Target, bifunctional NMN adenylyltransferase/Nudix hydrolase from Hyphomicrobiales: MSRFYPDAPRVGVSVLCLKDNKALMIKRGKEPYLGHWSLPGGLVELGETLKQAAARELLEETGVQAALGEPVETFDSIDRDEHGKVVTHFILTVFRGSYLSGSALAGDDAADVAWVHTDDLENRPTTPGTPERIRRLMLV

Starting nanobody, numbered sequentially along the chain: EVKLVESGGGLVQPGGSLRLSCAASGSTLVPEMMGWYRQTPGKQRDLVADITDSGTAYYGDSVKGRFTISRDNTKNTVYLQMNSLKPEDTAVYYCYGGFNDFYAYWGQGTQVTVSS

A model of the two together, with the target as the first chain:
């Protein structure tokens, strides 16, 4: 399904789930960025709060439950064509959470899951800016 | 409209070289990531290599040491130099470019065939 030229912004969430200086990451099993590692996350479904969506995506993709705090970052991602029309528009919110339970196991559309030490983030292909975001947001 | 246009594919003998290029147009942003996937019939696309706008590159294990990726941000163009080509490198190579974590743009693909 095309995500180009939408009639409304799309709302997404992701989770920085921490355990002992390791961040829980997933290897993407579908487009976009197939085979790249990122934070667990996805789009908010109609009727969900941001926190509900974050917890759901974390559980679906990794089997992990975490104590989620308040949002640690919200930002816009807007791309425009050469005529100034909006091609894509996302509003993205990141939660930080502390591990509570679950053995990390890839689920849903994730191809793999791993606890990645914050010193080792560049040892695999990641979605753009993910290592910097993890390091920055683990300290707030 | 955002477009990615690949070039440089073709038929080459084992041990030979090809250089792929891909230019992005139709967006006011420099893609944060540009790169290449490849696909053989009936299989999922494999990440070949990609490179951030700051020049950090990743290579798949099967191509490490043989392929080199580079980009020119002033032209929004990514290049893949493929050396020491093997029959198993035969695939359709797709350029991609991404501006955030949630979407990427794709080219139409260019065939690379390594055969004697």
């Amino acid at each position: 399904m095309s995500r180009f030229y939408p009639d409304a912004p799309r709302v997404g969430v992701s989770v920085l789930c921490l355990k002992d200086n390791k961040a829980l990451m997933i290897k993407r099993g579908k487009e976009p960025y197939l085979g790249h590692w990122s934070l667990p996350g996805g789009l908010v479904e109609l009727g969900e709060t941001l926190k509900q969506a974050a917890a759901r995506e974390l559980l679906e993709e990794t089997g992990v439950q975490a104590a989620l705090g308040e949002p640690v970052e919200t930002f816009d991602s807007i791309d425009r064509d050469e005529h100034g029309k909006v091609v894509t528009h996302f509003i993205l919110t990141v939660f930080r959470g502390s591990y509570l339970s679950g053995s990390a196991l890839a689920g849903d559309d994730a191809a793999d899951v791993a606890w990645v030490h914050t010193d080792d983030l560049e040892n695999r292909p990641t979605t753009p800016g993910t290592p910097e975001r993890i390091r920055r947001l683990m300290l707030v | 409209e955002v477009k990615l246009v690949e070039s440089g594919g073709g038929l080459v003998q084992p041990g030979g070289s090809l250089r792929l290029s891909c230019a992005a147009s139709g967006s006011t942003l420099v893609p944060e990531m540009m790169g290449w996937y490849r696909q053989t019939p009936g299989k999922q696309r494999d990440l070949v290599a990609d490179i951030t706008d700051s020049g950090t590159a990743y290579y798949g294990d099967s191509v490490k040491g043989r392929f080199t990726i580079s980009r020119d941000n002033t032209k929004n163009t990514v290049y893949l130099q493929m050396n020491s080509l093997k029959p198993e490198d035969t695939a359709v190579y797709y350029c991609y470019g991404g501006f955030n974590d949630f979407y990427a743009y794709w080219g139409q693909g260019t065939q690379v065939t390594v055969s004697s």

All structures and effects described here were computed, and none was confirmed by experiment.

## T28E and A57T

The first mutant combined T28E in CDR1 with A57T in CDR2, and predicted binding was improved. The contacts did not explain why: the backbone hydrogen bond from position 28 to target R80 was lost, binder M33 left target Y33, and neither residue at 57 engaged the target consistently. Both changes entered the running best.

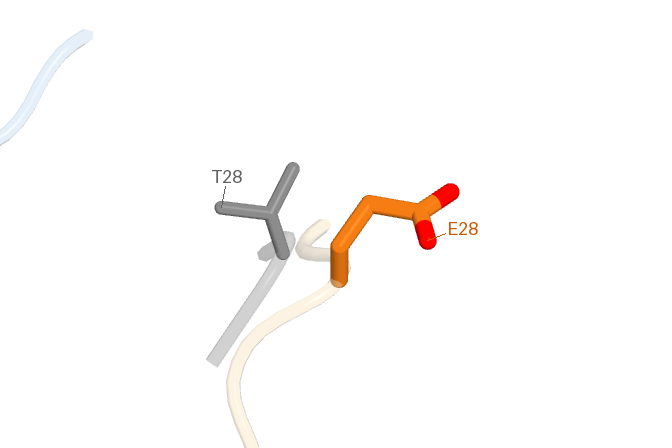
T28E, with the old side chain gray and the new one orange; target residues, blue in the close-ups, are too distant to appear here. Here and below, any dashes link polar atoms that lie close in one sampled model; the text counts only contacts that most of the models share.

## D50Q and N100V

Pairing D50Q in CDR2 with N100V in CDR3 was strongly disfavored by the calculation. Binder D50 had hydrogen-bonded to target H36, and N100 to target S77 and, through its backbone, Y33. The mutant could not be placed reliably on the target. Valine cannot form a side-chain hydrogen bond, which may have mattered, but neither change was tested alone.

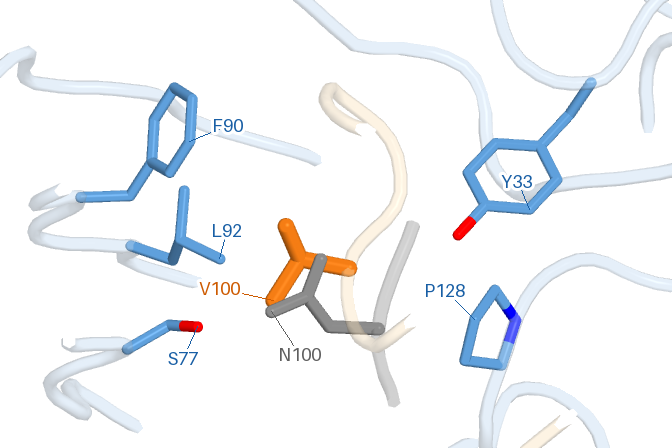
N100V with target Y33, S77, F90, L92 and P128.

## Y96T

With Y96T in CDR3, predicted affinity was far lower. The tyrosine had rested against target Y33 and H36 and hydrogen-bonded to H36, and without it no dependable complex emerged. Threonine retains a hydroxyl but probably lacked the reach and flat surface needed to meet those rings.

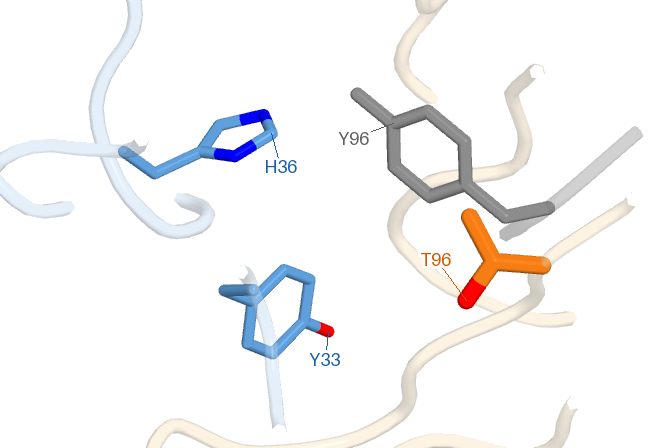
Y96T beside target Y33 and H36.

## M33A and F102A

The modelled interface deteriorated sharply with M33A in CDR1 and F102A in CDR3. Binder M33 had contacted target P128, while F102 had lain against the target's strand residues F90 and L92. Removing so much hydrophobic surface at once may explain why the binding mode became uncertain.

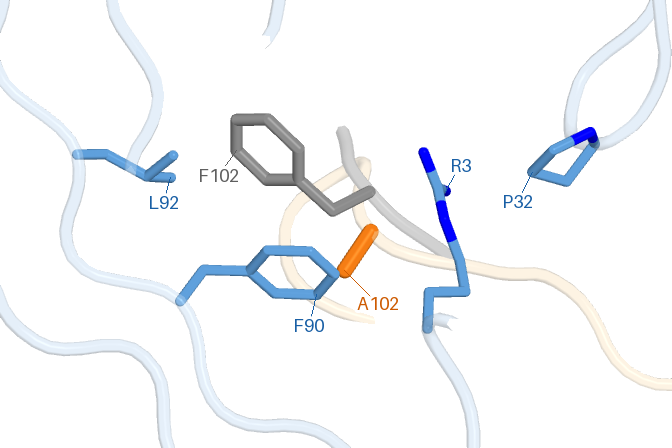
F102A with target R3, P32, F90 and L92.

## E28S and D101P

E28S in CDR1 together with D101P in CDR3 reduced predicted binding. Position 28 had no stable contact before or after. Proline at 101 still touched target T127 but could not supply the aspartate's hydrogen bond to it, and binder Y105 lost its bond to target D79. These polar losses plausibly accounted for the decline.

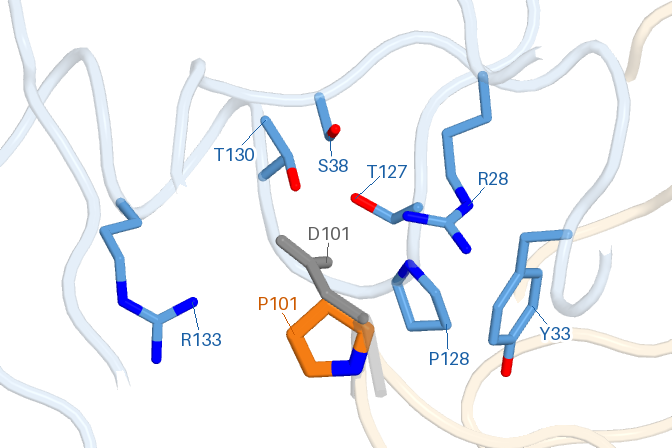
D101P among target residues including R28, S38, T127 and P128.

## G97Y and D101W

Two CDR3 changes, G97Y and D101W, were expected to reduce affinity greatly. Binder G97 had only grazed target Y33, and D101 had been hydrogen-bonded to target T127. The large rings may have crowded the loop while removing that bond, although the mutant's placement was too uncertain to show this.

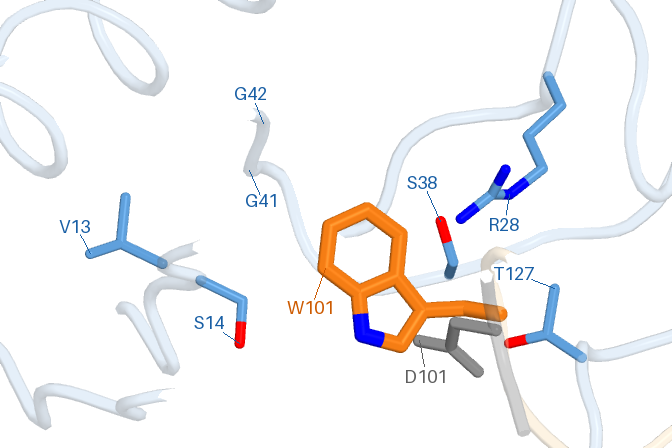
D101W laid onto the running best's pose, near target V13, R28, S38 and T127.

## M33A and D101F

Predicted affinity was much lower for the mutant carrying M33A in CDR1 and D101F in CDR3. It gave up the methionine that met target P128 and the carboxylate that bonded to neighboring T127. No trustworthy arrangement resulted, perhaps because both changes loosened the hold on the same target loop.

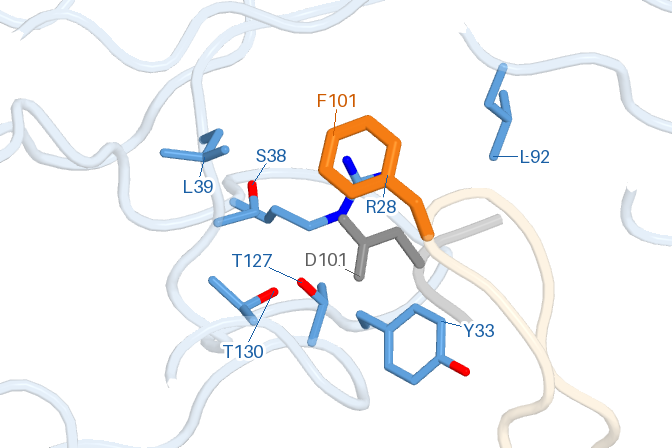
D101F with target residues including R28, Y33, S38 and T127.

## E28T and D53S

The modelled interface improved with E28T in CDR1 and D53S in CDR2. The restored threonine lay lightly against target D79, R80 and D81, where glutamate had made no lasting contact; position 53 had no regular partner in either form. A small neutral residue may suit this partly acidic stretch, but its effect was not separated from that of D53S. Both changes were carried forward.

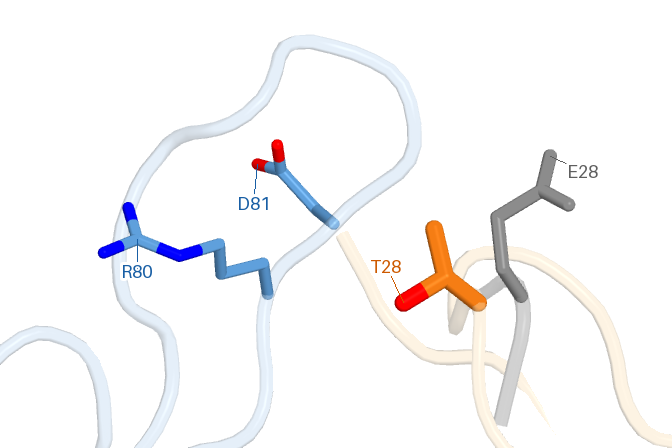
E28T near target R80 and D81, with the old binder laid onto the new pose.

## Y105N

On its own, Y105N in CDR3 was disfavored by the calculation. The tyrosine had set its ring against target F4 and V87 and hydrogen-bonded to D79, whereas asparagine, presumably too short, kept none of these contacts. Binder Y103 picked up target D79 and V87, but other interactions disappeared, including the backbone bond from binder D101 to target R28.

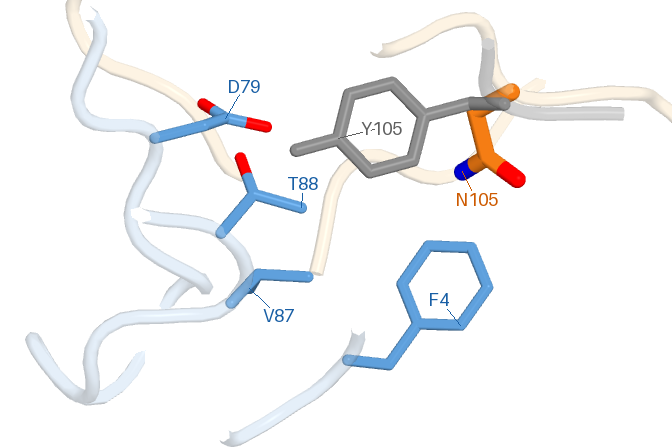
Y105N with target F4, D79, V87 and T88.

## Y96S and A104F

When CDR3 received Y96S and A104F, predicted binding was greatly reduced. Both original residues had contacted target Y33, and Y96 had also bonded to target H36. The mutant had no well-defined position on the target. Losing the ring at 96 could have sufficed, as with Y96T, so the effect of extra bulk at 104 remained unknown.

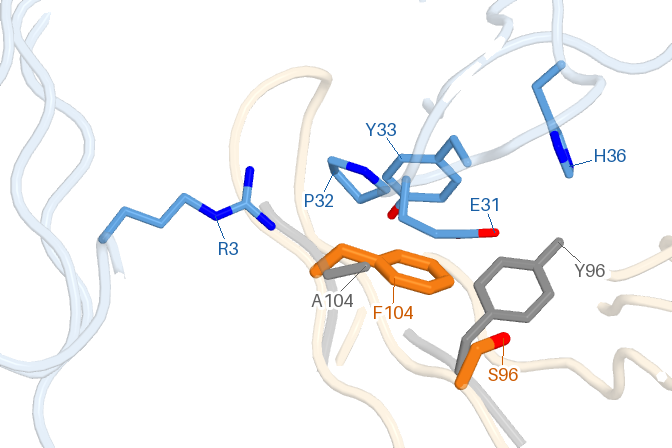
Y96S and A104F with target R3, E31, P32, Y33 and H36.

## G98L

The single CDR3 change G98L lowered predicted affinity steeply. Glycine had just brushed target Y33 and P128, and with leucine the complex could not be modelled reliably. There may have been no room for the side chain, or the loop may have needed a backbone shape that glycine adopts more easily.

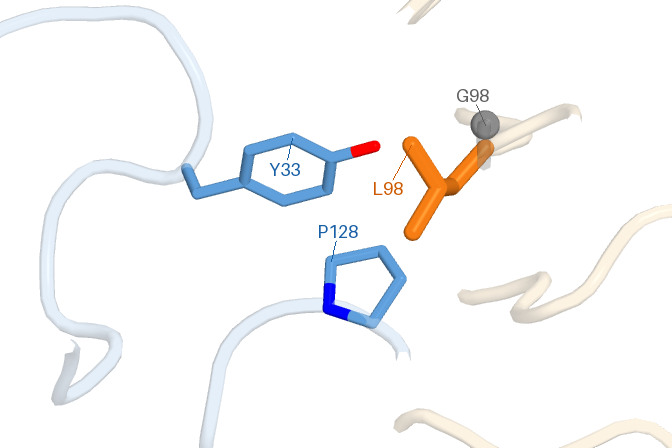
G98L laid onto the running best's pose, beside target Y33 and P128.

## Y103V

Y103V in CDR3 was expected to enhance affinity and joined the running best. Valine preserved the contacts with target F4, T88 and F90 and the backbone hydrogen bond to Y33. Next door, binder F102 gained a backbone bond to target R3 and lost touch with G12. A compact hydrophobic side chain apparently sufficed here and may have let the loop settle better.

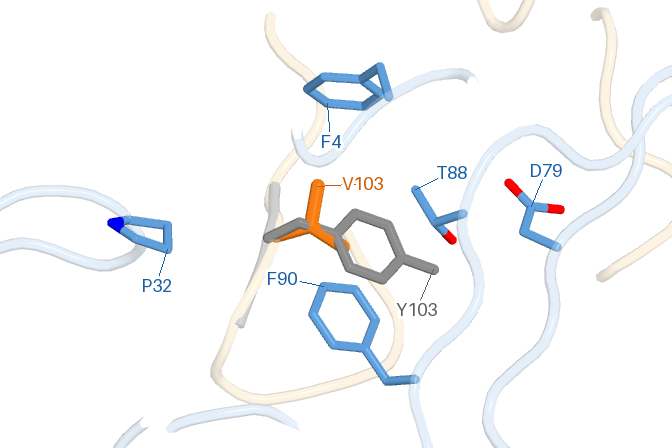
Y103V with target F4, P32, D79, T88 and F90.

## S27N and V103Y

Combining S27N in CDR1 with the CDR3 reversal V103Y left predicted binding essentially unchanged. Position 27 lost its hydrogen bond to target D79, and the tyrosine traded target T88 and F90 for D79 and V87. Backbone bonds from binder T28 and D101 also vanished, possibly offset by new bonds from N100 to target D79 and from Y105 to target R80. The running best kept S27 and V103.

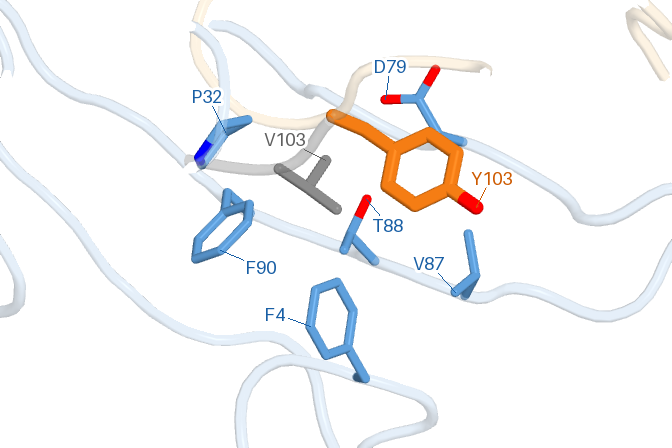
V103Y among target residues including F4, D79, V87 and F90.

## F99Y and D101Y

The modelled interface deteriorated with F99Y and D101Y, both in CDR3. Either ring at 99 contacted target D79. Tyrosine at 101 stayed against target T127 but lost the hydrogen bonds to T127 and R28, and binder F102 parted from target G42 and L43. A new bond from binder W106 to target E31 apparently did not compensate.

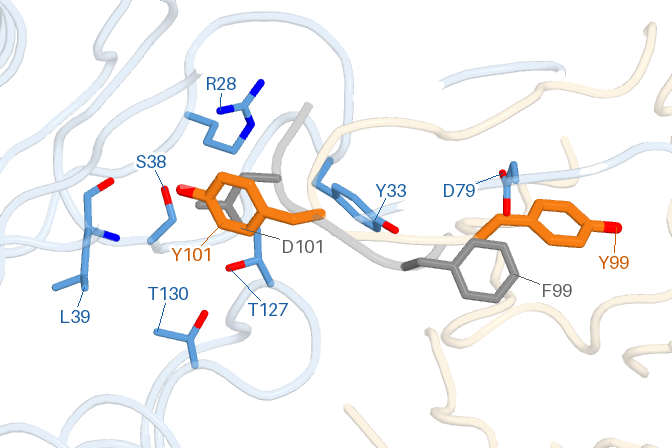
F99Y and D101Y with target residues including R28, Y33, D79 and T127.

## M33A and F102A on the updated sequence

Applied to the current running best, M33A and F102A were heavily disfavored by the calculation. Alanine at 33 retained none of methionine's contacts with target Y33, H36, T127 and P128. Position 102 left target G42, L43, F90 and L92 and merely skimmed S77, I78 and P128. The nanobody shifted and lost its CDR1 bonds to target D79 and R80, suggesting that one or both large side chains had anchored it.

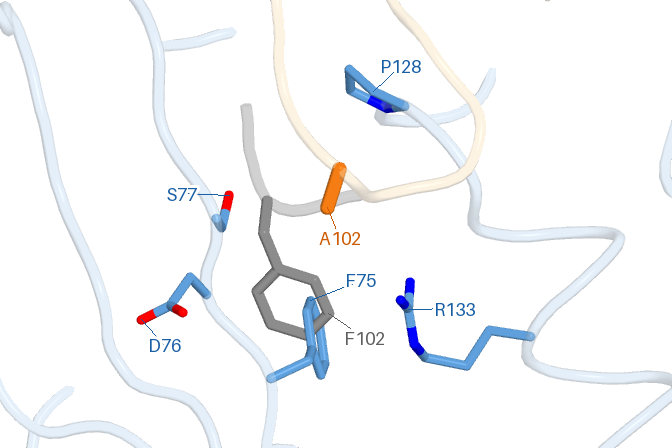
F102A near target S77 and P128, with the old binder laid onto the new pose.

## G26P and D50G

Predicted affinity was about the same with G26P in CDR1 and D50G in CDR2, and neither was kept. Position 26 lost its faint contact with target R80 to E82, and position 50 its hydrogen bond to target H36. Binder E1 took over bonding to target D79 and R80 from S27 and T28, which may have balanced the losses.

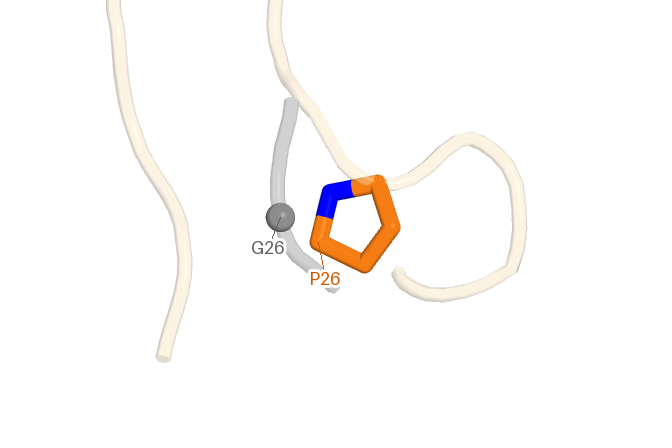
G26P, with the old binder laid onto the new pose and no target residue near enough to draw.

## What the predictions favored

The best design overall carried D53S, A57T and Y103V, and its predicted binding was greatly improved over the start, with a confidently modelled interface.

Final sequence: EVKLVESGGGLVQPGGSLRLSCAASGSTLVPEMMGWYRQTPGKQRDLVADITSSGTTYYGDSVKGRFTISRDNTKNTVYLQMNSLKPEDTAVYYCYGGFNDFVAYWGQGTQVTVSS

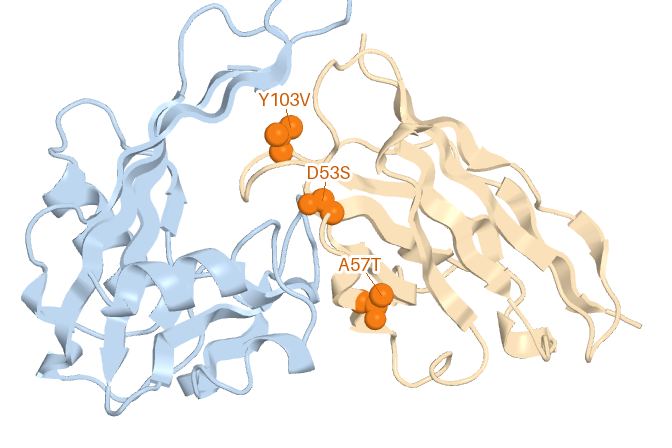
The final complex, with the target pale blue, the binder pale orange and the side chains changed by D53S, A57T and Y103V as orange spheres.

The clearest preferences came from single changes in CDR3. The predictions favored tyrosine at 96 against target Y33 and H36, glycine at 98, compact valine at 103 against target F4, T88 and F90, and tyrosine at 105 spanning target F4, V87 and D79.

Paired changes gave less direct support for hydrophobic M33 against target P128, aromatic F102 against target F90 and L92, and small polar N100 and D101 bonding to target S77 and T127. The hydrogen bonds of binder S27, T28 and D50 appeared more dispensable.

The predictions argued against shortening the tyrosines at 96 and 105, adding bulk at 98, or trimming 33 and 102 together, and they disfavored every mutant with proline or an aromatic residue at 101.